# Substitutions in a minibinder against an Actinomyces recombinase

The target was a resolvase/invertase-type recombinase catalytic domain-containing protein from Actinomyces.

Target sequence: MPRTTPTKPAIEDGVIIYTHGQHPAEITQQNAALRRYCQAAGLEVVTEFHDLGQRTNGLDMALRAAEDSCVRYLLTTTWPPTALDAEDALSVSEILDHYHTRLVTVDSQPPQEQPDGSTDDGRRQS

Starting binder sequence: MSEEEAMELANLMLDYSNENLLKILRKYGFRELVKRMIRSLQKRILEEMVKLIEEVKGLSREERMRIAREFMERKFREFERELEERIRQ

This is the structural model for those sequences.
């Protein structure tokens, strides 16, 4: 056996999907859009977490799953969820950066140019 | 049933799902088979949750919450049994 063996979990090409909304229909629509994006991009969905209304339980589980795995992306449609104020949302982004997981918003919005000079490249706050 | 009561019921089921999917990933590992089966389960849960909420809307709040909890427990028990069978092959 080699002196150094890989011992870490390895889902390096994986993606965690996070959806949030005020109604189950929104969750279903977001989930479908994110799955289509993953299929087109050749990304492997590891799992999905969901929140309705003011719950953050799904986000908490997504952060824990990102810590446990080598997923490349946390995908969502819009950011932040209504349950998070801007300070909490920034903290979540920083936590994900610490895990080397990139938060990506996948477009369920009209085709748009990425705004120049903002903190977030291609995300829009609606 | 009010929209707030429907959301409360949906949140019971989604919280259960979020937590137990993570437990499954930790217990069985982040393997291709596990990922595929989880994705299938999650799609069904979302669809069946909507149907369940409609089916129980004439019942008391206590009965609705009990039924939803039992439904989720059964779904995950059956899933884990099937997963263990598939892993052992």
């Amino acid at each position: 056996m080699p002196r150094t063996t890989p011992t870490k979990p390895a889902i390096e090409d994986g993606v965690i999907i996070y959806t949030h909304g005020q109604h189950p229909a929104e969750i279903t629509q977001q989930n479908a859009a994110l799955r289509r994006y993953c299929q087109a991009a050749g990304l492997e969905v590891v799992t999905e977490f969901h929140d309705l209304g003011q719950r953050t339980n799904g986000l908490d589980m997504a952060l824990r799953a990102a810590e446990d795995s080598c997923v490349r992306y946390l995908l969502t449609t819009t950011w932040p969820p209504t349950a998070l104020d801007a300070e909490d949302a920034l903290s979540v982004s920083e936590i994900l950066d610490h895990y080397h997981t990139r938060l990506v918003t996948v477009d369920s919005q009209p085709p748009q140019e990425q705004p120049d000079g903002s903190t977030d490249d291609g995300r829009r706050q609606s | 049933m009010s929209e707030e009561e429907a959301m409360e019921l949906a949140n019971l089921m989604l919280d259960y799902s979020n937590e137990n999917l993570l437990k499954i990933l930790r217990k069985y590992g982040f393997r291709e088979l596990v990922k595929r089966m989880i994705r299938s389960l999650q799609k069904r849960i979302l669809e069946e949750m909507v149907k369940l909420i409609e089916e129980v809307k004439g019942l008391s709040r206590e009965e609705r919450m009990r039924i939803a909890r039992e439904f989720m427990e059964r779904k995950f028990r059956e899933f884990e049994r099937e997963l263990e069978e598939r892993i052992r092959q």

All structures and effects on binding were predicted by computation, not measured.

## M7->Q and N11->Y

As I read the prediction, M7->Q with N11->Y was a large loss for binding against the starting design, the initial reference. In the binder's first helix, M7 had rested against target Q22 and G53, and N11 against target R55. The mutant could not be docked reliably. Tyrosine may have been too bulky there, but the two effects could not be separated.

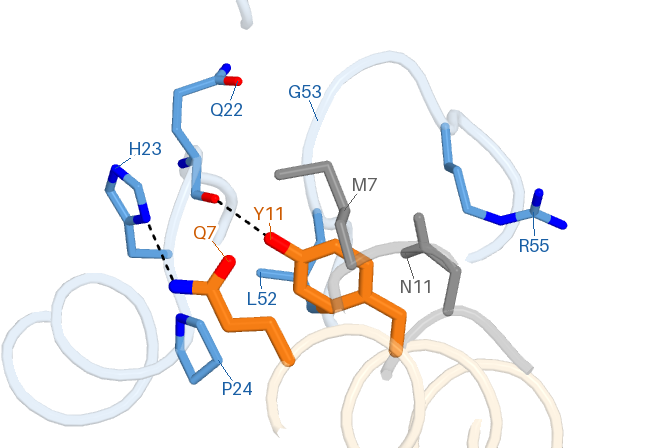
N11->Y and M7->Q near target Q22, G53 and R55, with old side chains gray, new ones orange and target residues blue. Each close-up shows one of several predicted models, with close polar atoms joined by dashes; the description keeps to bonds found in a majority of the models.

## N18->P and L21->N

The predicted outcome for N18->P with L21->N, compared with the reference, was a heavy loss. Binder N18 had nestled against target F49, G58 and M61 while hydrogen-bonding to N57 and the H50 backbone; L21 had been peripheral. No convincing complex emerged. Proline lacks asparagine's amide and disrupts helices, making it the likelier cause.

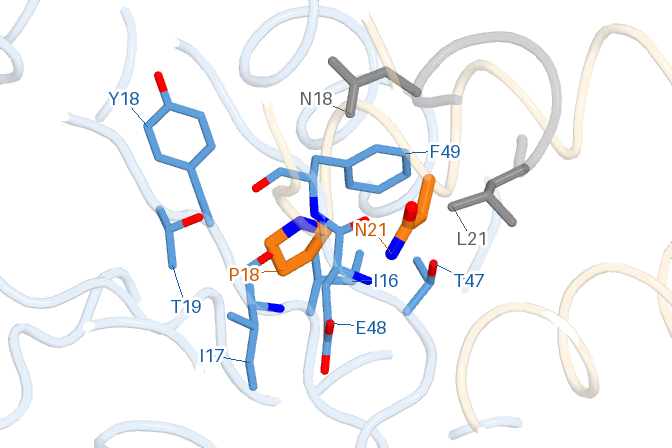
N18->P and L21->N, laid onto the earlier pose, near target T47, E48 and F49.

## L22->G and E32->Q

With L22->G and E32->Q, modelled binding worsened sharply. Binder L22 had covered target M61, R64 and A65, while E32, in the second helix, sat near the like-charged target E44. The mutant's placement was uncertain. Glycine's flexibility and missing side chain may have outweighed any relief of repulsion.

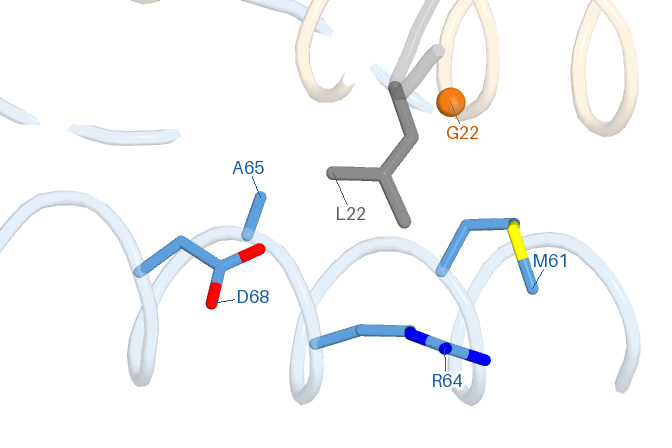
L22->G beside target M61, R64, A65 and D68.

## N18->F and V50->E

After N18->F and V50->E, the binder was predicted to hold the target far more loosely than the reference did. No dependable pose was found. Phenylalanine could not supply N18's side-chain hydrogen bonds, and glutamate put a charge where V50 had grazed the nonpolar target P24. Either could have hurt.

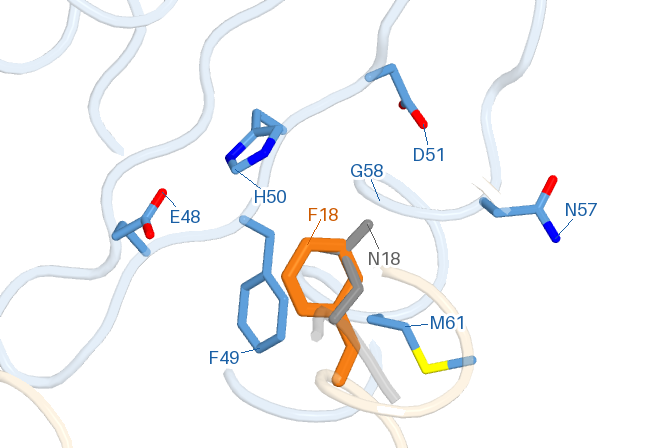
N18->F among target F49, H50, N57, G58 and M61.

## N11->S

N11->S made the binder more potent than the reference in the prediction. Serine lay against target R55 just as asparagine had, and binder M7 lost its contact with target G53. A smaller side chain may have fitted more easily, though the contacts did not explain the gain. This mutant became the reference.

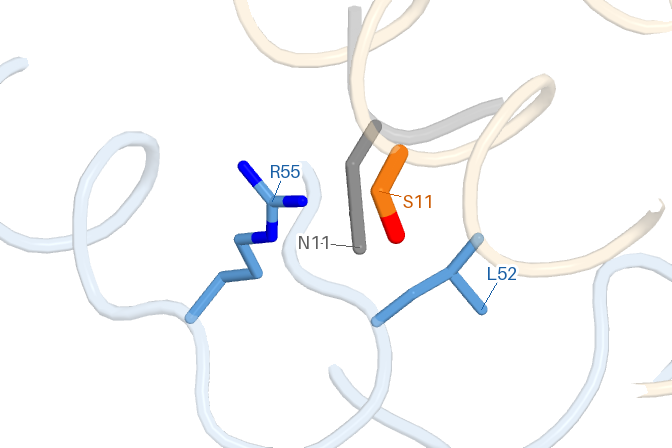
N11->S beside target L52 and R55.

## K43->S

In a word, the prediction for K43->S was "better". Lysine, in the binder's second helix, had only brushed target R35, whereas serine hydrogen-bonded to it. Replacing a positive charge near an arginine with a small hydrogen-bond acceptor plausibly explained the gain. S43 joined S11 in the reference.

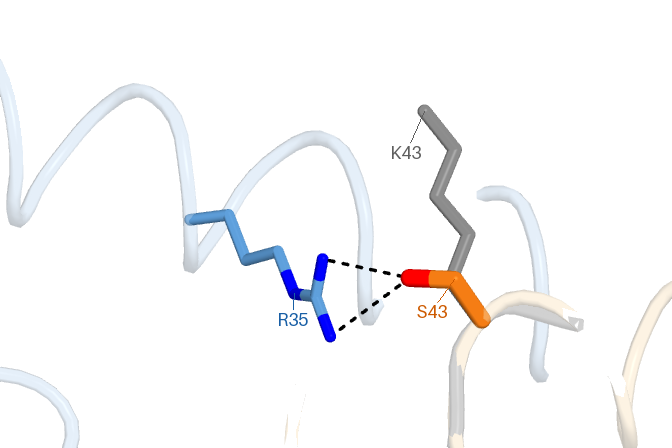
K43->S beside target R35.

## E3->A

I read E3->A as a non-event for predicted binding. Near the binder's N-terminus, E3 had touched and hydrogen-bonded to target H23, while alanine made no lasting contact. That bond appeared dispensable, and the reference stayed as it was.

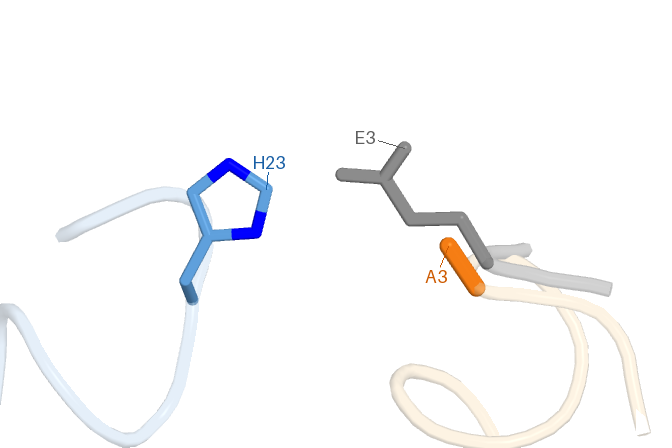
E3->A near target H23.

## L22->T

Against the reference, the computed outcome for L22->T was a large loss. Threonine kept the contact with target M61 but no longer reached R64 or A65. Its polarity and poor helix propensity together may have contributed, but the contacts alone did not establish why the drop was so steep. L22 was retained.

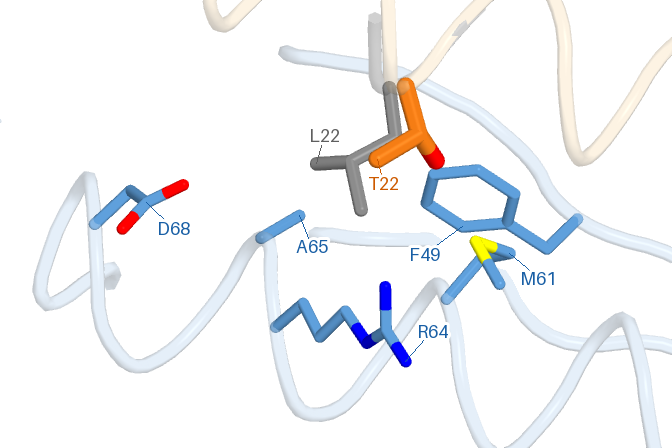
L22->T facing target F49, M61, R64, A65 and D68.

## L22->Y

With L22->Y, predicted binding held. Tyrosine preserved leucine's contacts, reached target F49 and D68 as well, and hydrogen-bonded to D68. The site evidently had room for a ring, but the broader contact brought no advantage, so the reference kept leucine.

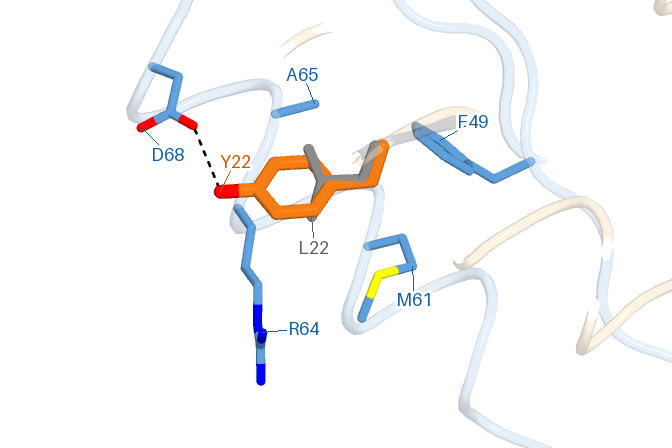
L22->Y facing target F49, M61, R64, A65 and D68.

## F30->Y and V50->L

After F30->Y and V50->L, the binder was expected to grip the target more tightly than the reference did. In the loop following the binder's first helix, Y30 kept phenylalanine's contacts with target V46, D68 and S69, and added a hydrogen bond to D68. In the second helix, L50 settled against target P24 and T28, where valine had hardly reached P24. Either the hydroxyl or the longer nonpolar side chain could have helped, and both were carried forward.

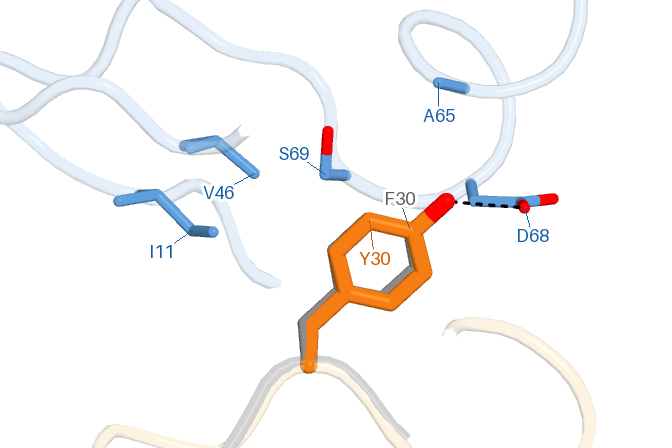
F30->Y near target V46, D68 and S69.

## S2->T

S2->T left the modelled binder about as potent as the reference. Neither residue, at the binder's N-terminal tip, made a persistent target contact, so the added methyl had little to act on. It was not kept.

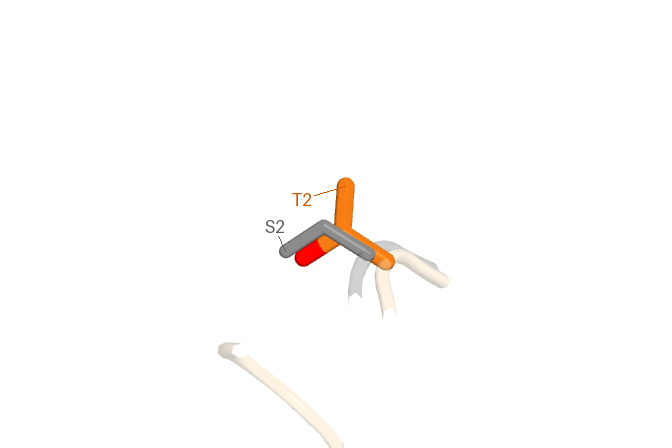
S2->T, with no target residue close enough to be drawn.

## L22->V and R26->E

My one-word summary of the prediction for L22->V with R26->E was "neutral". Valine touched target F49, M61 and R64 but gave up A65. Binder R26 had formed a salt bridge with target D68 while sitting near R64; glutamate reversed this, pairing with R64 and lying near D68. Either charge thus met both attraction and repulsion.

Elsewhere, binder Y30 moved its hydrogen bond from D68 to the target A65 backbone, and binder R39 gained a salt bridge with target E44. The reference was unchanged.

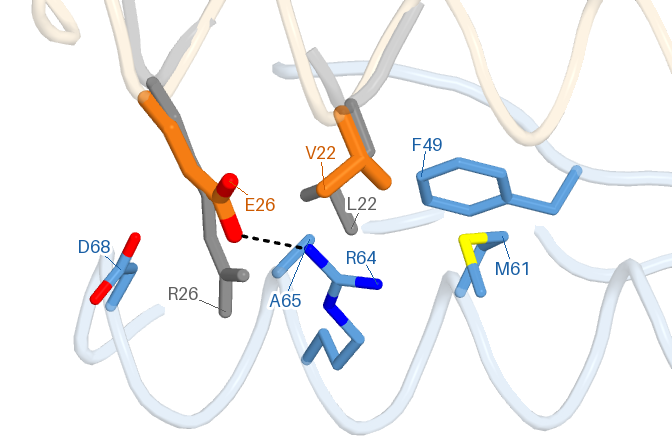
L22->V and R26->E near target F49, M61, R64, A65 and D68.

## K35->I

As I saw it, K35->I made little difference to predicted binding. Binder K35 had formed a salt bridge with target E44 and leaned on V46. Isoleucine lost the bridge but touched both V46 and I11, perhaps trading ionic attraction for comparable nonpolar contact. K35 stayed.

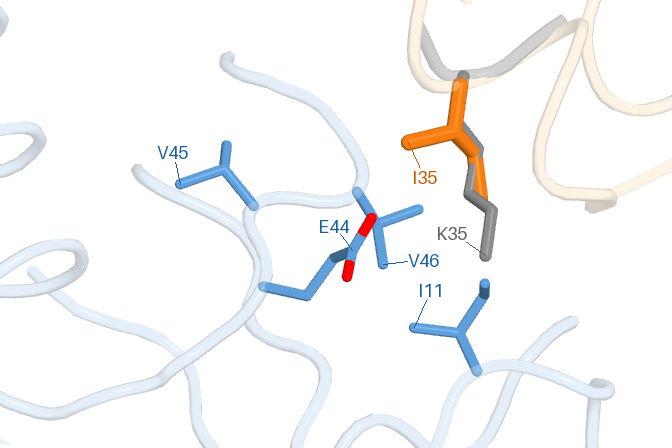
K35->I near target I11, E44 and V46.

## L14->H and L21->Y

The modelled outcome for L14->H with L21->Y was a severe loss relative to the reference. Binder L14 had lain across target H50 and L52; histidine hydrogen-bonded to H50 but lost L52. Y21 only skimmed target F49, although binder L22 gained contact there.

Binder N18 also lost its hydrogen bond to target N57 and its contact with M61, and binder R39 lost its backbone bond to target R35. The pair seemed to unsettle the wider interface, and neither substitution was kept.

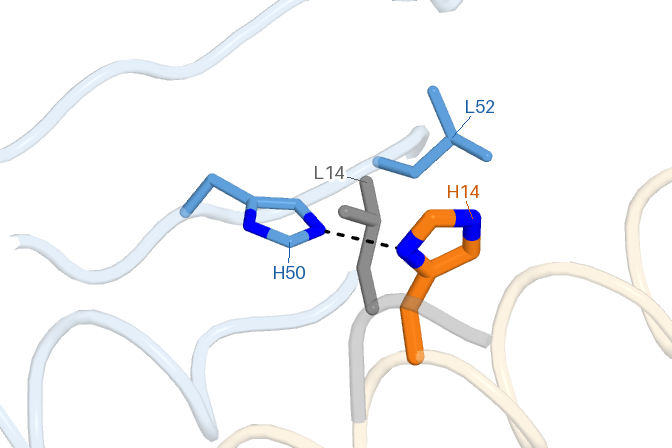
L14->H beside target H50 and L52.

## A10->S

With A10->S, computed binding stayed about level. In the binder's first helix, alanine had sat against target P24, whereas serine made only glancing contact with P24 and L52. A small polar residue seemed tolerable there, but A10 remained.

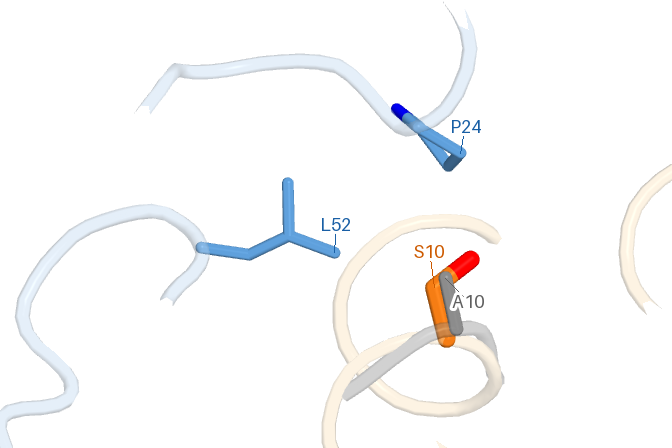
A10->S near target P24 and L52.

## R39->K

After R39->K, the binder was predicted to hold on about as tightly as the reference. Arginine had touched target V45 and hydrogen-bonded to its backbone. Lysine lost both interactions and lay against target R35 despite their like charges. The bond from the binder's backbone to R35 survived, which may have helped. R39 was retained.

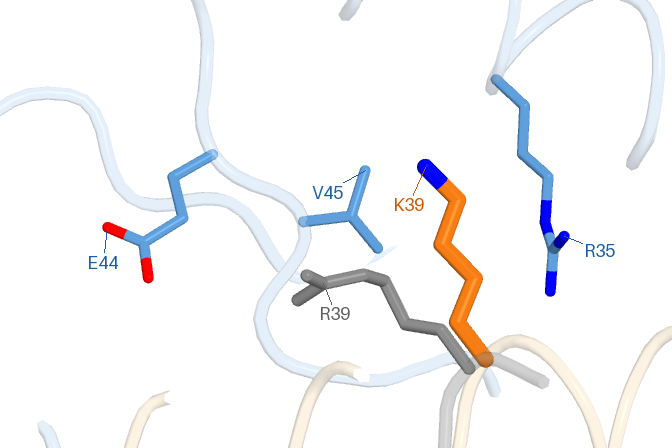
R39->K near target R35, E44 and V45.

## E3->Q

E3->Q left predicted potency about equal to that of the reference. Glutamine touched and hydrogen-bonded to target H23, which glutamate only grazed in this reference, and binder L50 gained contact with target A25. As with alanine, the H23 contact seemed to matter little, and E3 stayed.

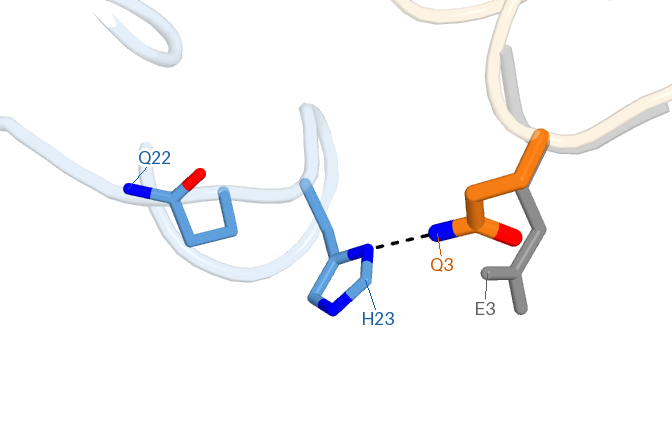
E3->Q near target Q22 and H23.

## I38->H and R39->E

Summed up in a word, I38->H with R39->E was predicted to be "worse". Binder residue 38 remained marginal, brushing target V46 instead of T47. E39 made no stable contact, losing the links to target V45 and R35. Binder Y30 left target D68 and gained I11, while binder K35 lost target V46.

A negative charge near target E44 may have displaced this part of the binder, though histidine's share was unknown. Both substitutions were dropped.

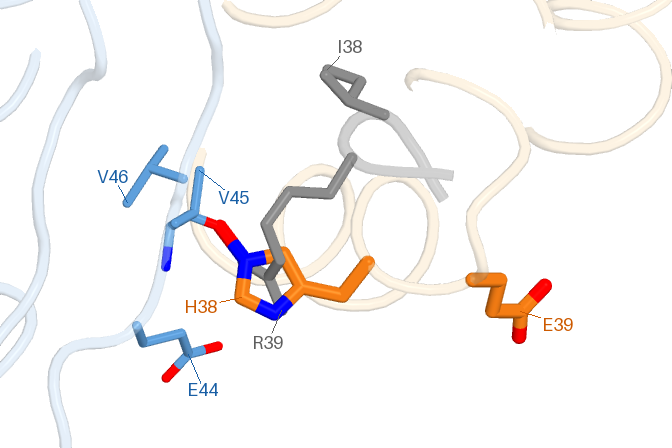
R39->E and I38->H near target E44, V45 and V46, with the old binder laid onto the new pose.

## M7->E and L22->N

To my eye, M7->E with L22->N was a wash for predicted binding. Glutamate loosened methionine's contacts with target Q22 and L52. Asparagine touched only target M61, but hydrogen-bonded to its backbone. Binder R39 gained a salt bridge with target E44 and binder Q42 gained packing against target T47, while binder Y30 lost its bond to D68.

Since N22 covered as little as T22 had, lost coverage alone was unlikely to explain threonine's result. The reference was unchanged.

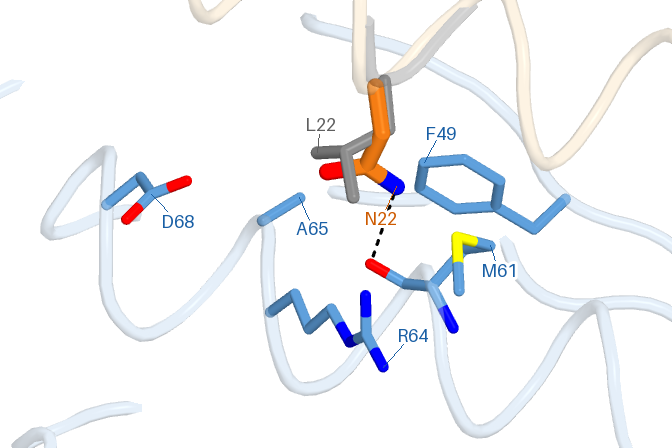
L22->N facing target F49, M61, R64, A65 and D68.

## The final design and what the predictions favored

The best design carried N11->S, K43->S, F30->Y and V50->L. It was predicted to bind far better than the starting design, with a confidently modelled interface.

Final binder sequence: MSEEEAMELASLMLDYSNENLLKILRKYGYRELVKRMIRSLQSRILEEMLKLIEEVKGLSREERMRIAREFMERKFREFERELEERIRQ

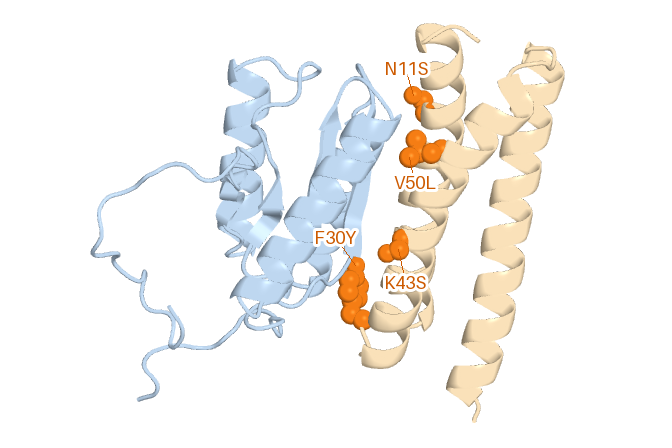
The final complex, with the target pale blue, the binder pale orange and side chains that differ from the start as orange spheres.

In the binder's first helix, the predictions favored small S11, nonpolar L14 over target H50 and L52, and the N18 amide bonded to target N57 and the H50 backbone. Support for L14 and N18 came only from double mutants. Position 22, over target M61, accepted leucine or tyrosine, and valine or asparagine alongside other substitutions.

Farther along, they favored serine at 43 to bond with target R35 and, as a pair, aromatic Y30 by target D68 and nonpolar L50 against target P24 and T28. Position 39 accepted arginine or lysine. Binder D15 paired with target R55, Q42 bonded to target T47 and E48, and L46 rested on target N31 and H50, but none was varied. The substitutions tried at binder positions 2, 3, 10 and 35 made little difference.

The predictions argued most directly against threonine at 22. With less certainty, because each came with a second substitution, they also disfavored tyrosine at 11, histidine at 14, proline or phenylalanine at 18, glycine at 22, and glutamate at 39 or 50.